Engineer: A leucine beside a proline, on a loop of uracil-DNA glycosylase, is the landmark of this site. The target sequence is: MVNIGNDWDEILKGEFEKEYYQNMRKFLVKEYKTKTIYPKPEEIFSAFKLTSYKDCKIVLLGQDPYHGPNQAHGLAFSVKEGVKLPPSLQNIYKEISSEYGYSMSKNGYLVSWAKQGVLLLNTALTVVAENANSHSKIGWEIFTDNVIEYLNEREEPLIFILWGNNARSKKRLINTEKHYILESAHPSPLSASRGFFGCGHFEKANGILKELGKKEINWKM

The starting minibinder, 64 residues long, is: QDPPPVAQISDRLARGLIDGREFLRQYGDLARYIIKNDTELRDRTLDDIRHALRHLRRIEAANQ

Here is the predicted structure of the unmutated complex.
């Protein structure tokens, strides 16, 4: 039984009971026994544990967990303490530094963002070691599409940050009359020069929060 | 060491410092590095490769 420990438990209660989810759960139990899967089972729902439904201000979509050892811990883009920043996170920090003028550390453990209301949500919550995107088709996209729809039903406006075509494809689920969309190219070194650098998203998100009367995010790491 | 980002590889091609074959080799090295060290999806990498090939064709056409 999944227990988040906050208001997500009531919101996701019916989702965990659906047949597709139960089938995926059985598959994952077998995968965890027979393969190396990231993150650890107790970390799969870290994003929800750290950012409650009620406290969520910003939804930042990732694709799937890092597939290397000792990296993933359940938050999109985030790496465990002491781990070298992955290429996309390096570029994220470079953009934040450009927007705010301060230096970012080499610490990629983004728990402080999550605790301030940034839901760091991957669209697939598990991955087979060394095999990127290997669990994207087992049911996670159905689950996370439904999570996005539950967030879309929030009365208070949210900010969705959508980097790259996969994240941007989720725009179809979002009521843009109520919620804010900030979209750009992905921060990967393959694409960042095509519209991620200079996107202004960290300042823009805080500008929106200020207009809504909400506490801004301290992005500094 | 980290390989150069695509903007740097593209600049080298546009300035004539490398040819199209070397551009694709360096691009391939970067793509493999990203797949190994980041959360980039296979399908997204394919889209970026298609974009790079279109960019290469535009540069080759401009140099005729």
């Amino acid at each position: 039984m999944v227990n988040i420990g906050n208001d997500w438990d009531e919101i996701l209660k019916g989702e965990f009971e659906k047949e597709y989810y139960q089938n995926m759960r059985k598959f994952l139990v077998k995968e965890y026994k027979t393969k190396t899967i990231y993150p650890k089972p107790e970390e799969i729902f870290s994003a929800f544990k750290l950012t409650s439904y009620k406290d969520c201000k910003i939804v930042l979509l990732g694709q799937d967990p890092y597939h290397g050892p000792n990296q993933a811990h359940g938050l999109a883009f985030s790496v465990k303490e002491g781990v070298k920043l992955p290429p996309s996170l390096q570029n994220i920090y470079k953009e934040i530094s450009s927007e705010y003028g301060y230096s970012m550390s080499k610490n990629g453990y983004l728990v402080s963002w999550a605790k301030q209301g940034v839901l760091l949500l991957n669209t697939a919550l598990t991955v087979v070691a060394e095999n990127a995107n290997s669990h994207s088709k087992i049911g996670w996209e159905i689950f996370t599409d439904n999570v996005i729809e539950y967030l879309n039903e929030r009365e208070e406006p949210l900010i969705f940050i959508l980097w790259g075509n996969n994240a941007r494809s989720k725009k179809r689920l979002i009521n843009t009359e109520k919620h804010y969309i900030l979209e750009s190219a992905h921060p990967s070194p393959l694409s960042a020069s095509r519209g991620f650098f200079g996107c202004g998203h960290f300042e823009k998100a805080n500008g929106i929060l200020k207009e809504l009367g909400k506490k801004e995010i301290n992005w500094k790491m | 060491q980290d390989p150069p980002p695509v903007a740097q590889i593209s600049d080298r091609l546009a300035r004539g410092l490398i040819d199209g074959r070397e551009f694709l080799r360096q691009y391939g090295d970067l793509a493999r590095y990203i797949i190994k060290n980041d959360t980039e999806l296979r399908d997204r990498t394919l889209d970026d490769i298609r974009h790079a090939l279109r960019h290469l064709r535009r540069i080759e056409a401009a140099n005729q």

Analyst: Every structure and binding effect here comes from computation rather than measurement. The starting design has no reliably placed pose on the target. Each mutant is compared with the template, meaning the best design so far.

Engineer: What does V6A do in the binder's first helix?

Analyst: The mutant is predicted to bind more weakly. Neither version docks convincingly, so contacts cannot say why.

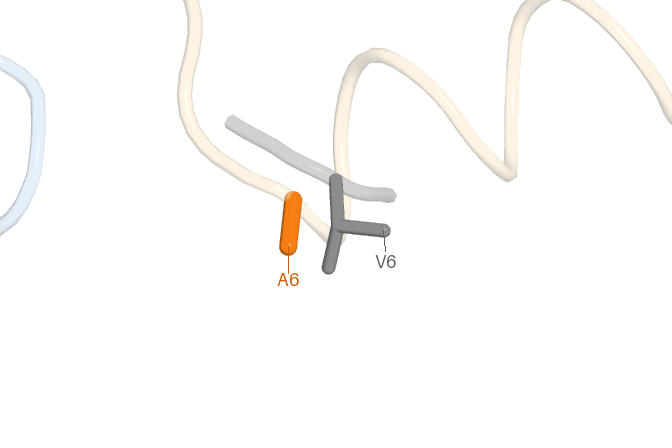
V6A, with the old binder overlaid on the new pose, the old side chain gray and the new one orange; target residues, blue in close-ups, are too distant to appear. Only one of the repeated predictions is pictured each time, with dashes for its possible hydrogen bonds; some don't hold up in repeat predictions, and the text doesn't count them.

Engineer: And P5L, in the loop just before it?

Analyst: Predicted binding is weaker. Leucine frees a backbone that proline restrains, but without a dependable pose the cause stays open.

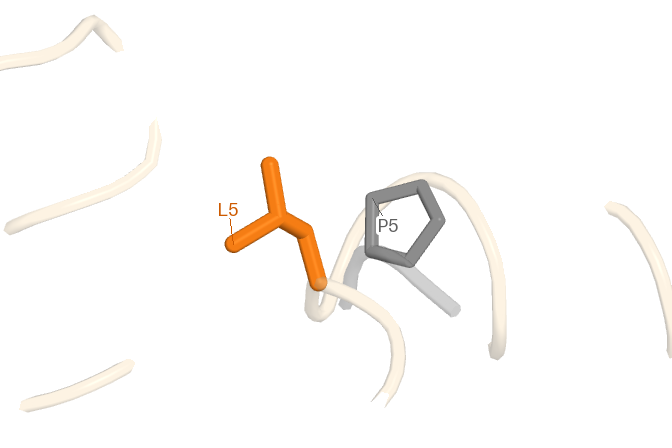
P5L, with the old binder overlaid on the new pose and no target residue nearby.

Engineer: What about T39N, in the loop between the second and third helices?

Analyst: The predicted effect is neutral. One small polar residue replaces another, the placement remains uncertain, and the template keeps T39.

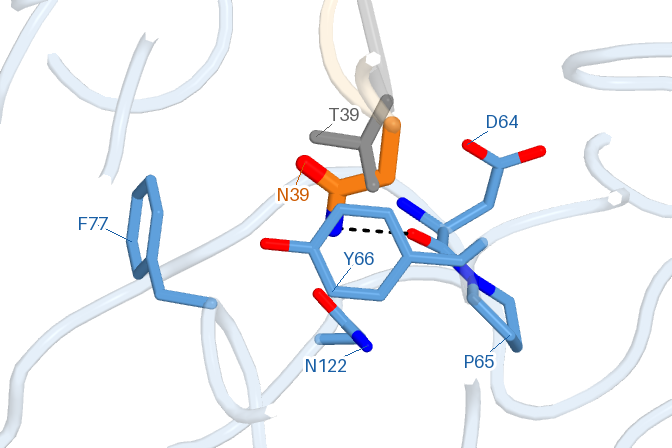
T39N with target residues D64, P65, Y66, F77 and N122.

Engineer: How does R44K fare in the third helix?

Analyst: Its predicted effect is negative. Both residues are positively charged, and there are no trustworthy contacts to distinguish them.

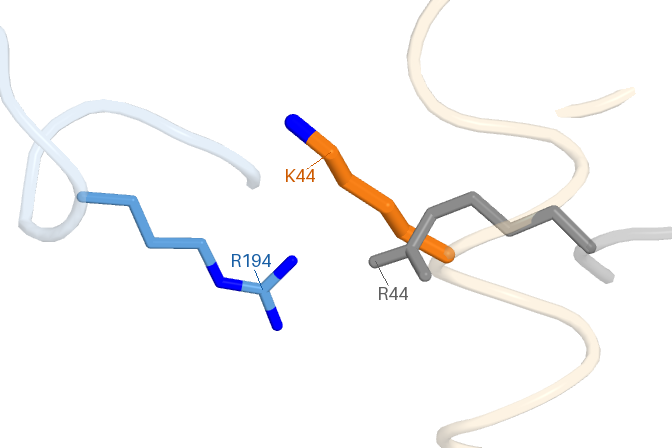
R44K near target R194, with the old binder overlaid on the new pose.

Engineer: What happens with D38T?

Analyst: Predicted binding weakens. This loop position loses its charge and gains a branch near the backbone, but the docking is too uncertain to blame either.

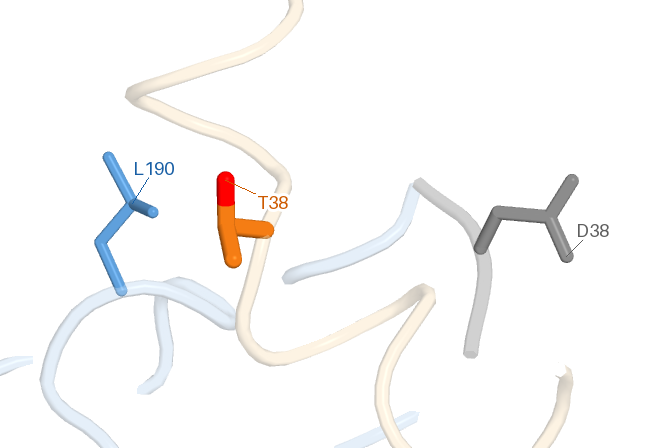
D38T near target L190, with the old binder overlaid on the new pose.

Engineer: And an aromatic ring in that loop, T39Y?

Analyst: It is predicted to bind more weakly. Since asparagine is tolerated here, bulk may be the problem, though no settled pose supports that inference.

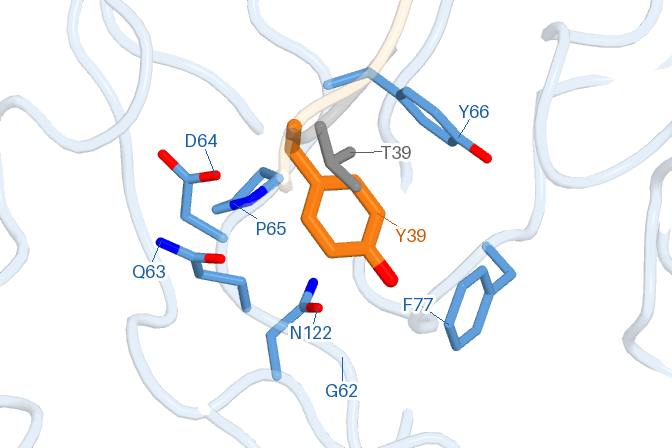
T39Y with target residues including Q63, D64, Y66 and F77.

Engineer: What does L41S do, further along the loop?

Analyst: This mutant is predicted to bind more tightly and becomes the template. A credible pose now appears, with binder S41 hydrogen bonding to target Q63 and resting against target N133. A small hydroxyl side chain plausibly suits these polar neighbours better than a greasy leucine.

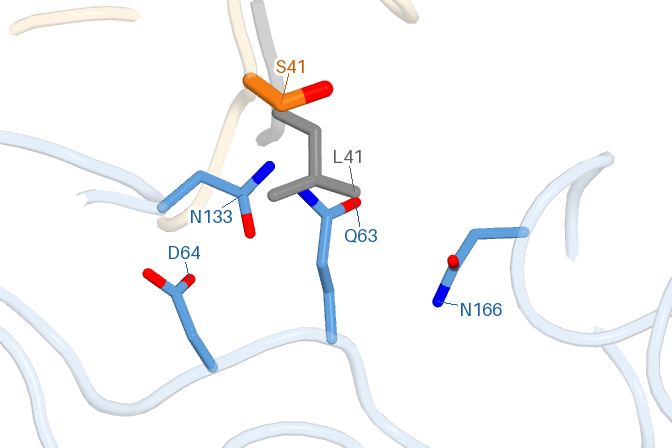
L41S with target residues Q63, D64, N133 and N166.

Engineer: How about P3H, near the binder's N-terminus?

Analyst: Predicted binding is about the same, so P3 stays. Neither residue makes a lasting contact with the target. The salt bridge from binder D2 to target K84 disappears at no evident cost.

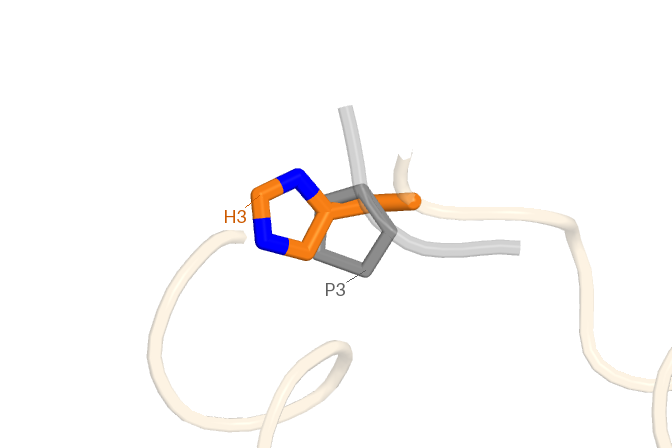
P3H, with no target residue close enough to show.

Engineer: And changing that aspartate itself, D2N?

Analyst: The predicted effect is neutral. The salt bridge to target K84 gives way to a hydrogen bond with target Q90, suggesting that the charge is dispensable. The template keeps D2.

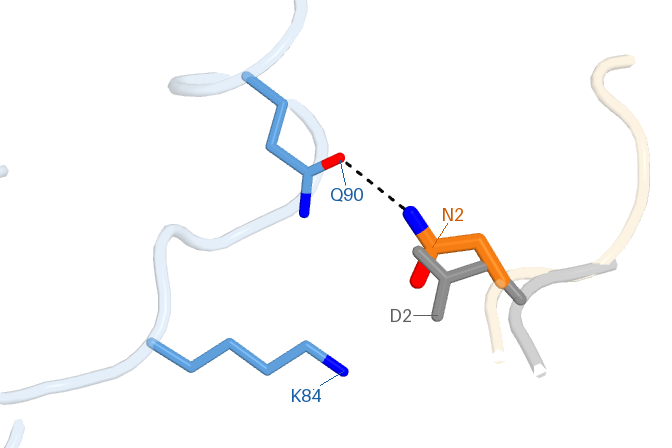
D2N with target residues K84 and Q90.

Engineer: What does the charge reversal R44D do?

Analyst: Predicted binding is far stronger, and D44 joins S41 in the template. Binder R44 lies against target H186 and hydrogen bonds to it. D44 instead nestles against target G164 and N165 and hydrogen bonds to the backbone of N165 and N166. These sit at the start of a helix, where exposed backbone NH groups probably welcome a carboxylate more than arginine or lysine.

The neighbouring binder loop adjusts too. T39 meets target D64, and E40 contacts target H186 and hydrogen bonds to S188, while binder S41 loses its bond to target Q63.

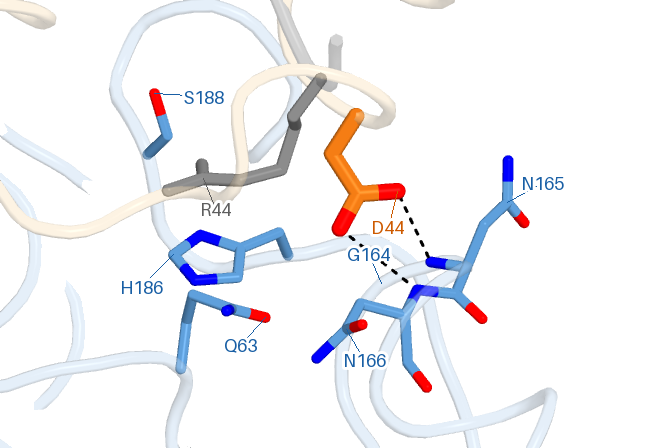
R44D with target residues including G164, N165, N166 and H186.

Engineer: What about L30F in the second helix?

Analyst: The predicted effect is negative. Both side chains touch target P189 and L190, but binder V6 loses its backbone hydrogen bond to P189 and its contact with L190, and binder D2 loses its salt bridge. The larger ring may displace the binder's N-terminal segment. New contacts from binder N37 to target P87 and binder D44 to target N165 apparently do not compensate.

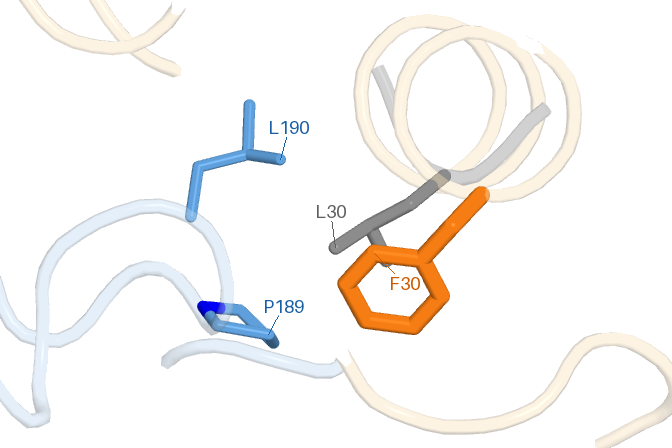
L30F with target residues P189 and L190.

Engineer: How does T39D compare?

Analyst: It is predicted to bind more weakly. Binder T39 sits against target D64 and Y66, whereas aspartate keeps Y66 and trades D64 for F77. Repulsion from D64 is a reasonable inference, consistent with the tolerance for uncharged asparagine. Elsewhere, binder E40 gains packing against target S188, and binder L30 leaves target P189.

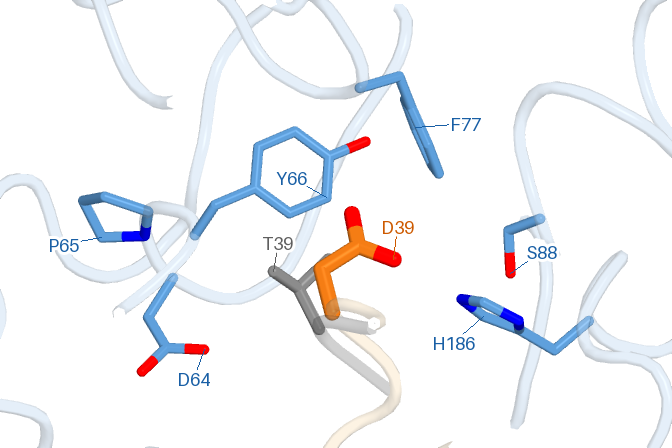
T39D with target residues including D64, Y66 and F77.

Engineer: And A31V, in the second helix?

Analyst: The predicted effect is positive, so V31 is carried forward. Either residue only grazes target L190, so direct contact does not explain it. Binder N37 gains contact with target P87 while binder L30 loses target P189, perhaps because valine shifts how the helix sits.

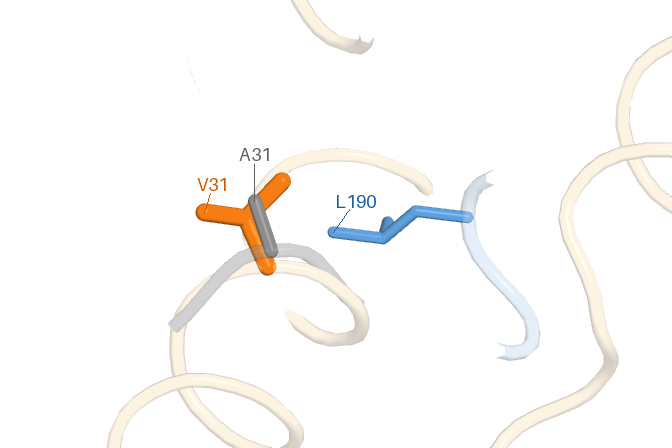
A31V with target residue L190.

Engineer: What happens with D44N?

Analyst: Predicted binding is weaker. Asparagine retains the contact with target G164 and the bonds to the N165 and N166 backbone, but no longer packs against N165. Binder D2 also loses a hydrogen bond to target Q90. With the shape so similar, the negative charge seems to matter at this helix end, and D44 stays.

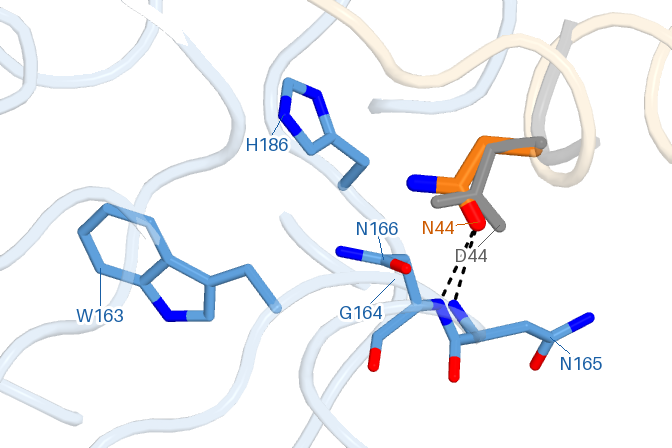
D44N with target residues including G164, N165 and N166.

Engineer: What does I34V do?

Analyst: Predicted binding hardly changes. In the second helix, binder I34 spans target P87, P189 and L190. The shorter valine misses P87 but keeps the others, which appears sufficient. The template retains I34.

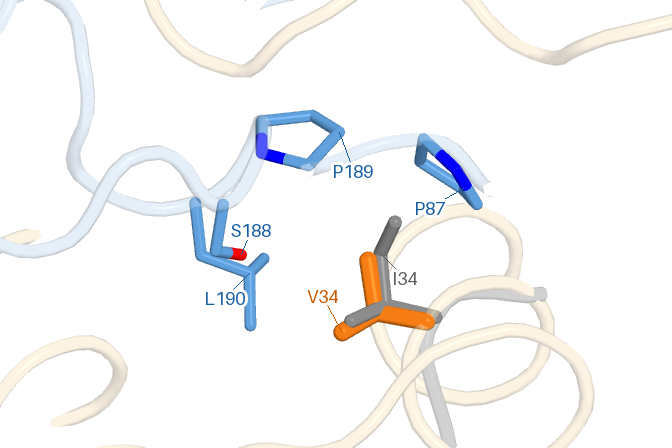
I34V with target residues P87, S188, P189 and L190.

Engineer: And D48I, in the third helix?

Analyst: That mutant is predicted to bind far more weakly. Binder D48 touches target L190 and forms a salt bridge with R194. Isoleucine contacts L190 and S191 but cannot pair with the arginine, which is probably the main cost. Binder P5, T39 and E40 also lose their respective contacts with target P189, D64 and H186, although binder D44 gains a hydrogen bond to target N165.

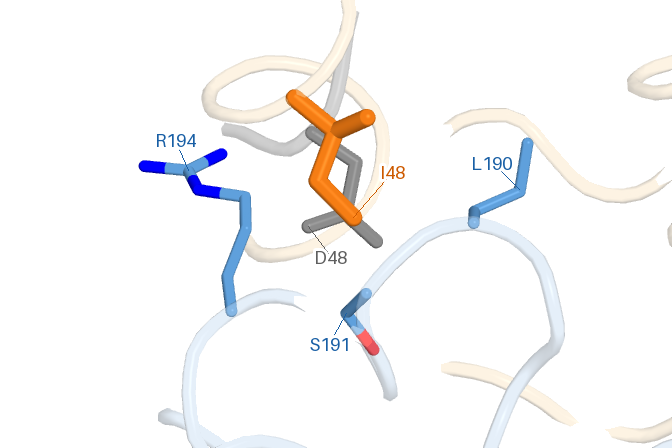
D48I with target residues L190, S191 and R194.

Engineer: What does V6A do on the present template?

Analyst: The predicted effect is neutral here, unlike in the starting design, and V6 stays. Both residues touch target L190 and make a backbone-to-backbone hydrogen bond with P189, which needs no particular side chain and may explain the tolerance. Binder D2 loses its bond to target Q90. Contacts cannot explain the earlier result, which lacks a reliable pose.

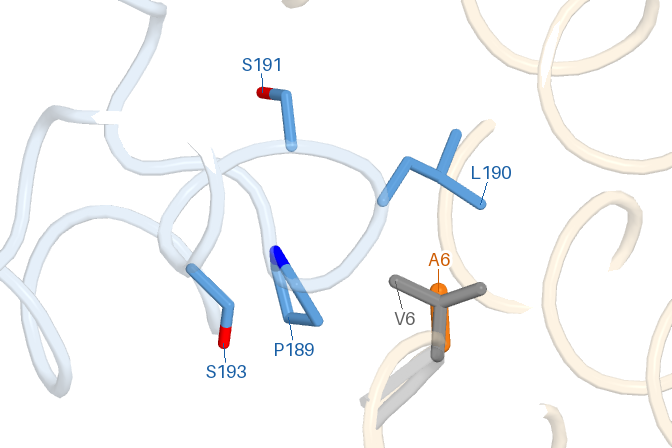
V6A with target residues P189, L190, S191 and S193.

Engineer: Which design ranks best overall?

Analyst: A31V+L41S+R44D, which has a confidently modelled interface and is predicted to bind far more tightly than the start. Its sequence is: QDPPPVAQISDRLARGLIDGREFLRQYGDLVRYIIKNDTESRDDTLDDIRHALRHLRRIEAANQ

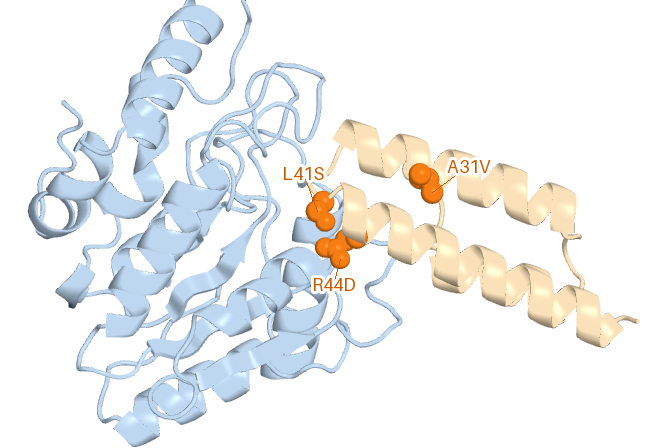
The whole complex, with the target pale blue, the binder pale orange and the side chains of A31V+L41S+R44D as orange spheres.

Engineer: So what does this target want from a binder?

Analyst: The predictions most strongly favor aspartate at binder position 44, facing the backbone of target N165 and N166, and at 48, pairing with target R194. In the binder's loop they favor small, uncharged polar residues at 39 and 41. Alongside these, binder D38 and E40 hydrogen bond to target S88 and S188, respectively.

Around target L190, the model places a largely hydrophobic cradle of binder V6, Y27, L30 and I34, with valine preferred to alanine at nearby 31. Once that interface is in place, a smaller side chain is tolerated at either 6 or 34.

The predictions argue against phenylalanine at 30, tyrosine or aspartate at 39, leucine at 41, a positive or neutral replacement for D44, and especially a hydrophobic residue in place of D48.